# Side-chain swaps in an antibody Fv modelled against ferrous iron transport protein A

The surface that the binder covers on ferrous iron transport protein A, from a Bacillota bacterium, is largely nonpolar. It runs from the proline-rich N-terminus to the C-terminal strand and takes in a neighbouring loop and helix. All structures and binding effects described here are computed, and none is an experimental finding.

Target sequence: MPLPFAPIGKQLRIVKIRGEEKNNKHLAALGLVPGESILLMSEQNGAVVINVKESRLGLDRAVSMGIEVVVIA

Starting heavy and light chains: VH: QVQLVESGGGVVQPGRSLRLSCAASGFTVSSHRMHWVRQAPGKGLEWVAVISYKQSLQYYADSVKGRFTISRDNSKNTLYLQMNSLRAEDTAVYYCARGYIDGGIRLQLFDIWGQGTMVTVSS VL: DIQMTQSPSTLSASVGDRVTITCRASQSIYTELAWYQQKPGKAPKLLIYKSSSLYSGVPLRFSGSGSGTEFTLTISSLQPDDFATYYCQQYNGIWTFGQGTKVEIK

Structure prediction before any mutation:
Amino acid sequence: MPLPFAPIGKQLRIVKIRGEEKNNKHLAALGLVPGESILLMSEQNGAVVINVKESRLGLDRAVSMGIEVVVIA
Amino acid sequence: QVQLVESGGGVVQPGRSLRLSCAASGFTVSSHRMHWVRQAPGKGLEWVAVISYKQSLQYYADSVKGRFTISRDNSKNTLYLQMNSLRAEDTAVYYCARGYIDGGIRLQLFDIWGQGTMVTVSS
Amino acid sequence: DIQMTQSPSTLSASVGDRVTITCRASQSIYTELAWYQQKPGKAPKLLIYKSSSLYSGVPLRFSGSGSGTEFTLTISSLQPDDFATYYCQQYNGIWTFGQGTKVEIK
């Protein structure tokens, strides 16, 4: 499911990242790649705050809607 | 009484467009995630599209991306599905479905369904 | 995509029988599974959510179990109203349904 549709406070795994290769390289530099675990902290109008590797990141709607996740716990 | 009633189905040629409507009563449509789910004759269920509660975040099955648009008119308490560039494989009964809320938690499953409207795409 | 496979595809049973339907996921979906009943010409009806939680108004003869990749729906004593097609649906990822299990009168 797209990240903004995921349950808040559940551990998630990234299964796919859609979008331009340039933007995907930037996300990869931040640790956002398929197989990575993240925690959804908040969601508002598609903008999200996540935890990844103990770092807190804000992602806008366009980016977050391109990140597909599943619940793992 | 909570109810969903679909309309706008019919027989159309490939490449044509249809707009489906889903009138909701007994609840506020913008308070729930709303979905379209379809069922080809004699086949199983296939999820088609979702629209978020309060907001206009939409997501689509790969089979309909770029051709179908889900939308909502809050003043009419009505959900829509605009279907463009229709193909024979889009032939199905189309259901609108309400996302379930269990004790304030929004779940990704469907507690209320409409009766469905039939879309037939054939030459 | 998470594929859902139901077993059996068709099941013949008599009133009073215990009926078990299995649903298998292609990967772990935790407990994020729902069961639906559908009669010909009608919309599906929700029976079970979160693998084992009974939806409001559903008869107690329906029960669900499982987690991870394997799930079951059980009807403890089949009634005439229970002859229908049953679908599982996962909601752990992008929403997918099993192909259905038709329960027919023997």
């Amino acid at each position: 499911m797209p990240l903004p549709f995921a349950p808040i406070g559940k551990q998630l795994r990234i299964v796919k990242i859609r979008g331009e290769e340039k933007n995907n390289k930037h996300l990869a530099a931040l640790g956002l790649v398929p197989g990575e675990s993240i925690l959804l902290m908040s969601e508002q109008n598609g903008a999200v705050v996540i935890n990844v590797k103990e770092s807190r990141l804000g992602l806008d709607r366009a980016v977050s809607m391109g990140i597909e996740v599943v619940v793992i716990a | 009484q909570v109810q969903l009633v679909e309309s706008g189905g019919g027989v159309v040629q490939p490449g044509r467009s249809l707009r489906l409507s889903c009138a909701a009563s007994g609840f506020t449509v913008s308070s729930h995630r709303m979905h379209w789910v379809r069922q080809a004759p004699g086949k199983g269920l296939e999820w088609v599209a979702v629209i978020s509660y309060k907001q206009s975040l939409q997501y689509y099955a790969d089979s309909v991306k770029g051709r179908f648009t889900i939308s909502r008119d809050n003043s009419k308490n009505t959900l829509y599905l605009q279907m463009n560039s229709l193909r024979a494989e889009d032939t199905a009964v189309y259901y609108c479905a309400r996302g379930y809320i269990d004790g304030g938690i929004r779940l990704q499953l469907f507690d209320i369904w409409g009766q469905g409207t039939m879309v037939t795409v054939s030459s | 995509d998470i594929q859902m496979t139901q077993s059996p595809s068709t099941l013949s049973a008599s009133v009073g029988d215990r009926v078990t339907i299995t649903c298998r996921a292609s990967q772990s979906i935790y407990t994020e599974l729902a069961w639906y009943q559908q009669k010909p010409g009608k919309a599906p009806k929700l029976l079970i959510y979160k693998s084992s939680s009974l939806y409001s108004g559903v008869p107690l003869r329906f029960s669900g179990s499982g987690s991870g990749t394997e799930f079951t729906l059980t009807i403890s004593s089949l009634q005439p109203d229970d002859f229908a097609t049953y679908y599982c649906q996962q909601y752990n990822g992008i929403w997918t349904f099993g192909q259905g299990t038709k329960v027919e009168i023997k």

Numbering is sequential along each chain and follows no antibody convention. Each round is compared with the reference, the best design up to that point.

## 1. Heavy-chain Q108N

Heavy-chain Gln108, in CDR-H3, hydrogen-bonds to the backbone of target Phe5. Once Q108N is introduced, the binder is predicted to bind more tightly, and this variant becomes the reference.

Asparagine keeps the bond with a side chain one methylene shorter. Light-chain Ile94 and Trp95 now reach target Met1, and light-chain Glu32 meets target Val71. The shorter amide may let the surfaces settle closer together.

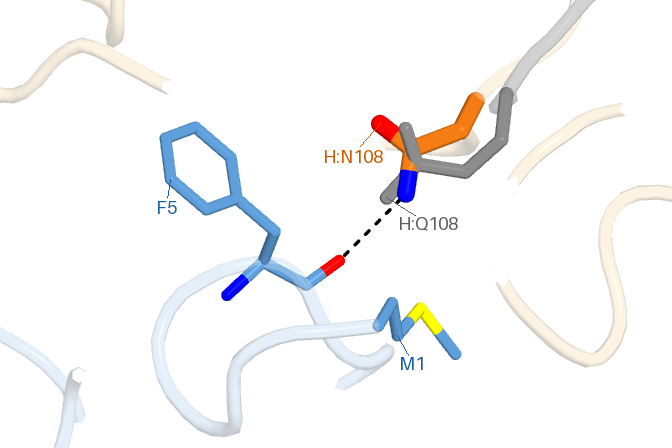
Heavy-chain Q108N beside target Met1 and Phe5, with the old side chain gray, the new one orange and target residues blue. Dashes in these pictures mark polar contacts in a single prediction; the text counts only contacts that most of the models share.

## 2. Heavy-chain L57F and light-chain W95Y

Heavy-chain Leu57, in CDR-H2, lies against target Pro4, Phe5, Gly46, Arg61 and Met65, while light-chain Trp95, in CDR-L3, touches target Met1 and Phe5. With both swaps, predicted binding is weakened relative to the reference, which stands.

Phe57 retains the leucine's partners and adds target Asn45, but Tyr95 makes no lasting contact. Heavy-chain Tyr53 gains a hydrogen bond to target Glu43, while heavy-chain Ser56 loses its backbone bond to target Arg61. The smaller ring at position 95 may uncover nonpolar surface, though neither swap can be blamed alone.

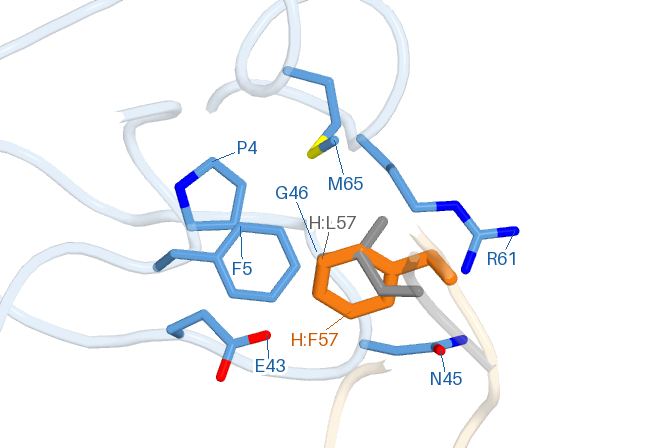
Heavy-chain L57F among target Pro4, Phe5, Glu43, Asn45, Gly46, Arg61 and Met65.

## 3. Heavy-chain N108Y

Heavy-chain Asn108 hydrogen-bonds to the backbone of target Phe5. For the binder in complex with the target, N108Y is predicted to reduce affinity sharply, and it is discarded.

Tyrosine preserves the bond and also presses against Phe5, but heavy-chain Arg33 loses both its hydrogen bond and its packing there. The bulky ring probably displaces the arginine, consistent with the compact asparagine faring best at this position.

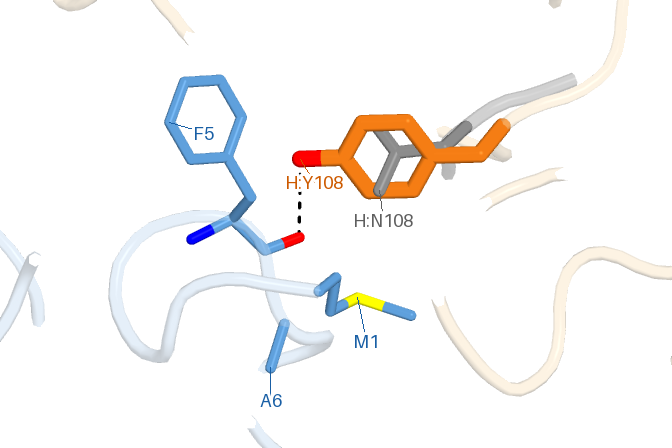
Heavy-chain N108Y near target Met1, Phe5 and Ala6.

## 4. Heavy-chain R106P

Heavy-chain Arg106, in CDR-H3, has no persistent contact with the target. With R106P introduced, the modelled binder is neither appreciably tighter nor weaker, so arginine stays.

Proline is equally detached, although heavy-chain Tyr59 gains a hydrogen bond to target Glu68. The position appears to tolerate both loss of charge and a stiffer backbone.

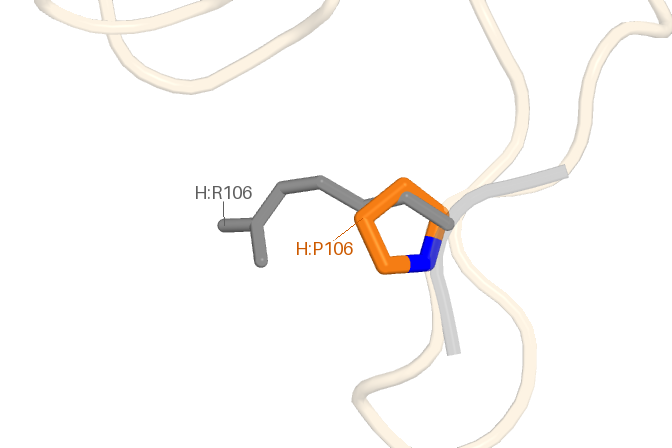
Heavy-chain R106P, with no target residue close enough to be drawn.

## 5. Heavy-chain S52V and light-chain G93Q

Heavy-chain Ser52, in CDR-H2, rests against target Phe5, and light-chain Gly93, in CDR-L3, only grazes target Met1, Val69 and Val70. The prediction for the pair is binding far weaker than the reference, and neither is kept.

Val52 still meets Phe5 and Gln93 lies against Val70, but light-chain Trp95 leaves Phe5. Light-chain Tyr30 shifts from target Ala73 to Val71 and Ile72. Either the branched valine or the loss of glycine's flexibility could disturb the fit.

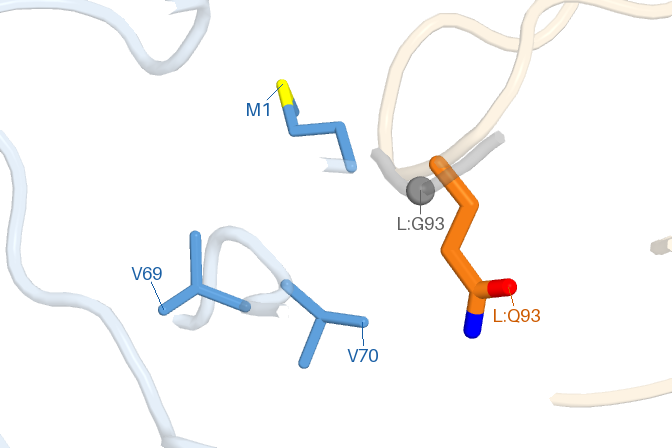
Light-chain G93Q beside target Met1, Val69 and Val70.

## 6. Light-chain Y30R

Light-chain Tyr30, in CDR-L1, touches the terminal Ala73 of the target. In the modelled complex, Y30R enhances affinity, and the variant becomes the reference.

Arg30 lies along target Val71 and Ile72, though its charge comes near that of target Lys10. Heavy-chain Asp62 forms a salt bridge with target Arg18, while heavy-chain Leu57 trades target Pro4 for Asn45 and heavy-chain Tyr59 leaves Phe5. Covering more of the strand with arginine's aliphatic stem may help, but these distant shifts leave the cause uncertain.

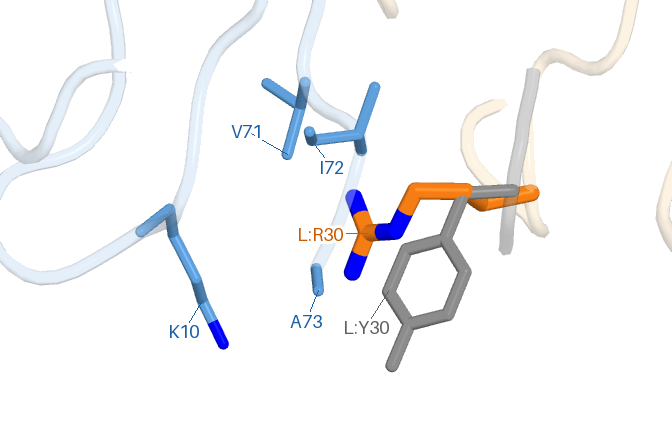
Light-chain Y30R near target Lys10, Val71, Ile72 and Ala73.

## 7. Light-chain N92S

Light-chain Asn92, in CDR-L3, packs against target Val71 and hydrogen-bonds to its backbone through both main chain and side chain. Once N92S is introduced, the binder is expected to bind more weakly, and the reference is unchanged.

Serine maintains the hydrogen bonding but not the packing, and light-chain Arg30 also slips off Val71. Serine is probably too small to cover this hydrophobic residue.

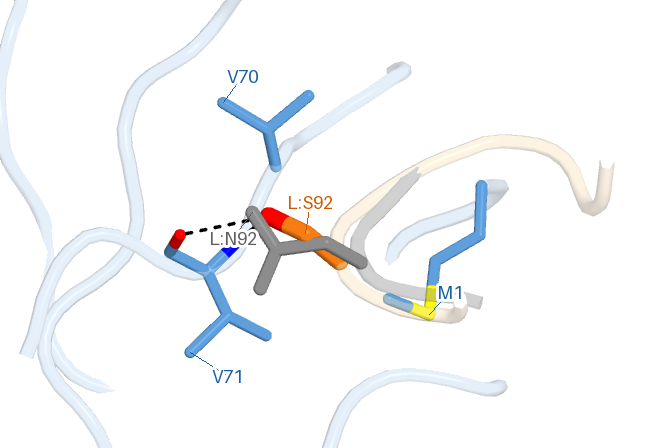
Light-chain N92S beside target Met1, Val70 and Val71.

## 8. Heavy-chain Q55G and Y59L

Both positions belong to CDR-H2. In the reference, heavy-chain Gln55 has no stable target contact, and heavy-chain Tyr59 touches target Pro2 and Met65. Together the swaps improve computed binding, and both are carried forward.

Gly55 makes no lasting contact, while Leu59 sits against Pro2 and Phe5. Heavy-chain Ser56 now packs against and hydrogen-bonds to target Asn45, and heavy-chain Leu57 regains target Pro4. The gain comes despite loss of the salt bridge to target Arg18 and of heavy-chain Ser52's contact with Phe5. Glycine may relax the loop while leucine suits the nonpolar patch, but their contributions cannot be separated.

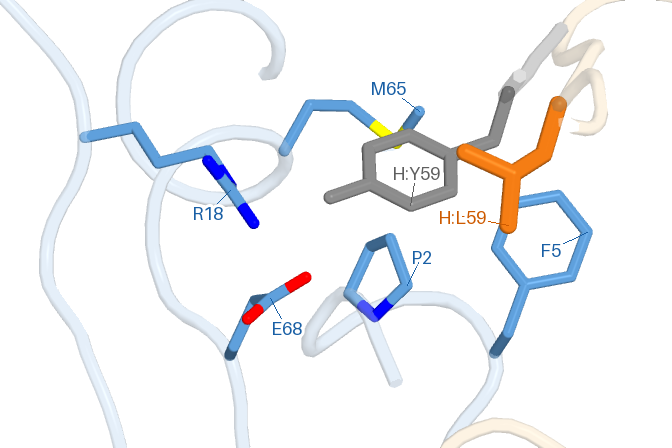
Heavy-chain Y59L with target Pro2, Phe5, Arg18, Met65 and Glu68.

## 9. Light-chain N92S

In the updated reference, light-chain Asn92 still packs against and hydrogen-bonds to target Val71. Here N92S is predicted to be an affinity-reducing change, and it is set aside.

As before, the hydrogen bonds survive while both position 92 and light-chain Arg30 lose their packing on Val71. Light-chain Trp95 also leaves target Phe5. The repetition suggests that hydrogen bonding alone does not satisfy this site.

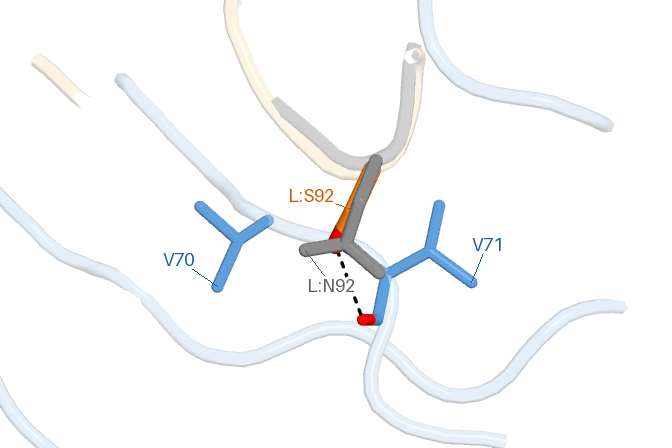
Light-chain N92S next to target Val70 and Val71.

## 10. Heavy-chain R33H

Heavy-chain Arg33, in CDR-H1, lies against target Phe5 and hydrogen-bonds to its backbone. Once R33H is introduced, predicted binding becomes much weaker, so arginine is retained.

Histidine still touches Phe5, and heavy-chain Ser52 returns to it, but the hydrogen bond disappears. The imidazole probably lacks the reach that lets arginine both cover the residue and donate to its carbonyl.

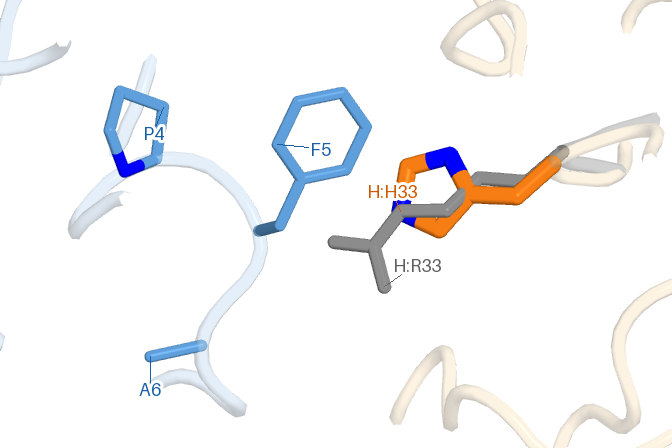
Heavy-chain R33H near target Pro4, Phe5 and Ala6.

## 11. Light-chain R30Y

Light-chain Arg30 now spans target Val71, Ile72 and Ala73. With the original tyrosine restored, modelled binding is about unchanged relative to the reference, which keeps arginine.

Tyrosine covers the same stretch. Heavy-chain Arg33 gains a bond to the target Pro4 backbone, while light-chain Asn92 loses its main-chain bond to Val71. Read alongside round 6, this suggests that coverage of the strand matters more than charge, and that arginine's advantage depends on the surrounding design.

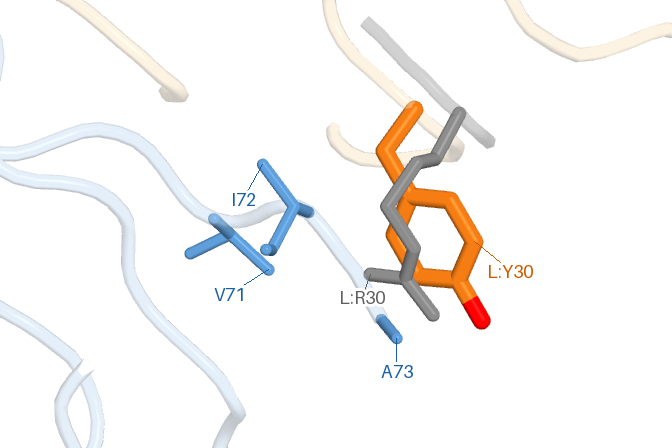
Light-chain R30Y along target Val71, Ile72 and Ala73.

## 12. Heavy-chain G99T

Heavy-chain Gly99, at the base of CDR-H3, makes no sustained target contact. For the bound complex, G99T is computed to lower affinity greatly, and it is not adopted.

Threonine does not engage the target either. Heavy-chain Ile105 loses target Pro7 and light-chain Asn92 loses its main-chain bond to target Val71, while heavy-chain Arg33 gains a bond to the target Pro4 backbone. These shifts hardly explain so large a drop, but a branched side chain may distort the loop from within.

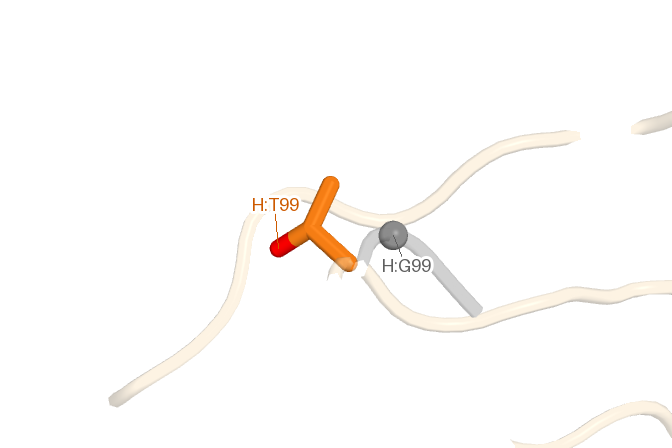
Heavy-chain G99T, with no target residue near enough to appear.

## 13. Heavy-chain S31D and light-chain N92S

Heavy-chain Ser31, in CDR-H1, has no regular target partner, whereas light-chain Asn92 packs against and bonds to target Val71. With both swaps introduced, the binder is predicted to become far weaker, and the reference stands.

Asp31 makes no lasting contact, and the losses at target Val71 and Phe5 match those of round 9. Because N92S alone costs less on this same reference, the aspartate probably adds to the penalty, for reasons the contacts do not reveal.

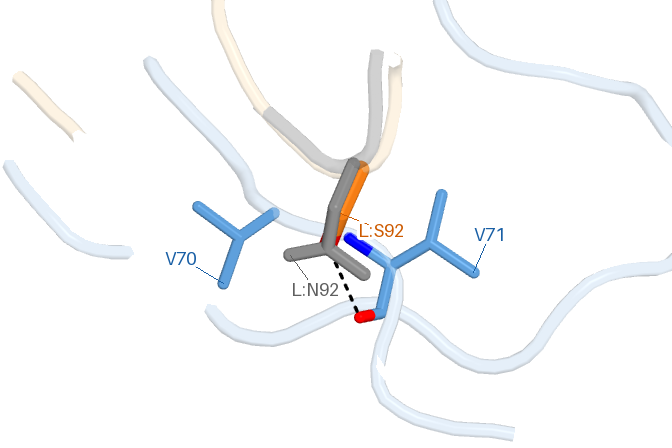
Light-chain N92S alongside target Val70 and Val71.

## 14. Heavy-chain R33P

Heavy-chain Arg33 supplies packing and a hydrogen bond at target Phe5. Predicted binding for R33P falls far below the reference, and the swap is dropped.

The variant cannot be placed on the target with confidence, so its contacts are unknown. Proline cannot donate a hydrogen bond and may also deform CDR-H1.

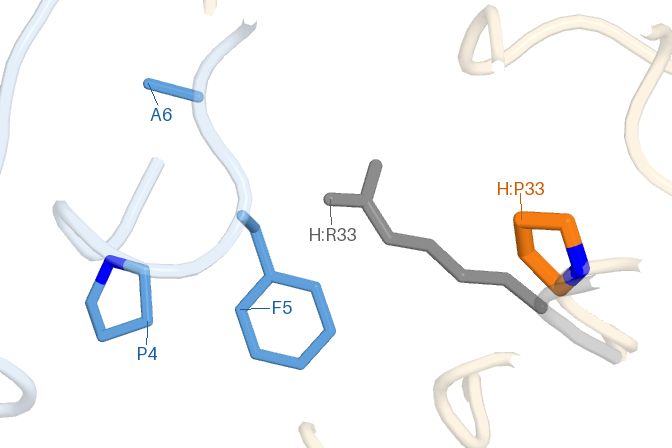
Heavy-chain R33P with target Pro4, Phe5 and Ala6.

## 15. Heavy-chain R33A and L59F

Heavy-chain Arg33 engages target Phe5, and heavy-chain Leu59 lies against target Pro2 and Phe5. In complex with the target, the double variant is expected to lose affinity, and it is not carried forward.

Ala33 has no stable contact, while Phe59 keeps the leucine's partners and adds target Met65. Heavy-chain Ile105 leaves target Pro7, and light-chain Trp95 leaves Phe5. Removing arginine is the likely cost. The decline is milder than with histidine or proline, but compensation by Phe59 cannot be established from this pair.

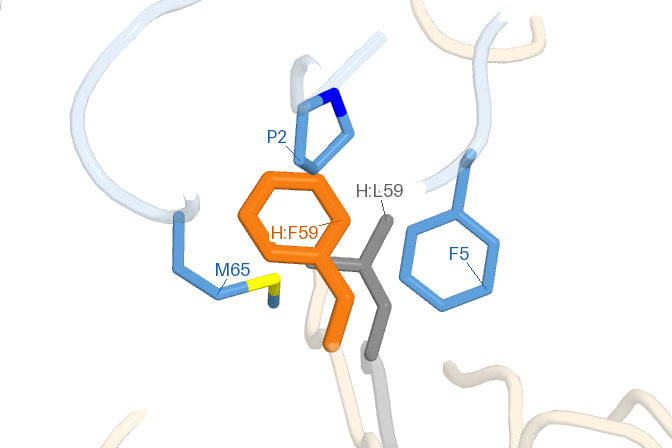
Heavy-chain L59F against target Pro2, Phe5 and Met65.

## The final design and the target's preferences

The best design is that of round 8, carrying heavy-chain Q55G, Y59L and Q108N with light-chain Y30R. It is predicted to bind far better than the starting Fv, with a confidently modelled interface.

Final heavy and light chains: VH: QVQLVESGGGVVQPGRSLRLSCAASGFTVSSHRMHWVRQAPGKGLEWVAVISYKGSLQLYADSVKGRFTISRDNSKNTLYLQMNSLRAEDTAVYYCARGYIDGGIRLNLFDIWGQGTMVTVSS VL: DIQMTQSPSTLSASVGDRVTITCRASQSIRTELAWYQQKPGKAPKLLIYKSSSLYSGVPLRFSGSGSGTEFTLTISSLQPDDFATYYCQQYNGIWTFGQGTKVEIK

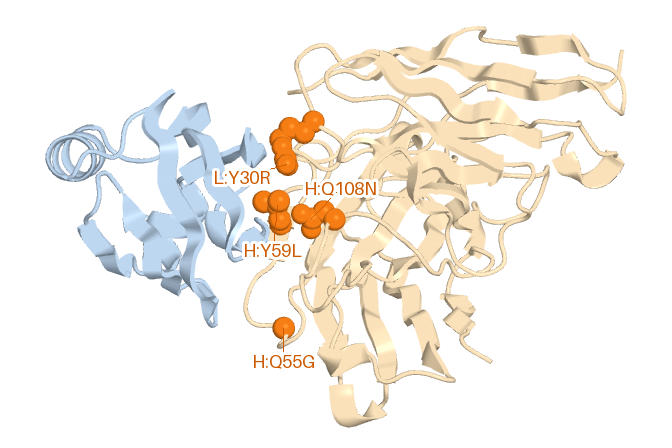
The whole final complex, with the target pale blue, the binder pale orange and side chains that differ from the start as orange spheres.

The predictions favor an interface centred on target Phe5, with a long hydrogen-bond donor, arginine, at heavy-chain 33 and a compact amide at heavy-chain 108 addressing its backbone. Nonpolar side chains surround it: heavy-chain Val50, Leu57 and Leu59, and light-chain Trp95. At the margins, heavy-chain Ile105 covers target Pro7, light-chain Ile94 covers target Met1, and heavy-chain Ser56 bonds to target Asn45 and Arg61.

Along the target's C-terminal strand, they favor asparagine at light-chain 92, which both bonds to and covers Val71, and a large side chain at light-chain 30, where arginine and tyrosine fare alike in the final context.

They disfavor replacing heavy-chain Arg33, placing a bulky ring at heavy-chain 108 and shrinking light-chain Asn92 to serine. They also argue against threonine for heavy-chain Gly99 and probably aspartate for heavy-chain Ser31, even though neither position holds a steady contact with the target.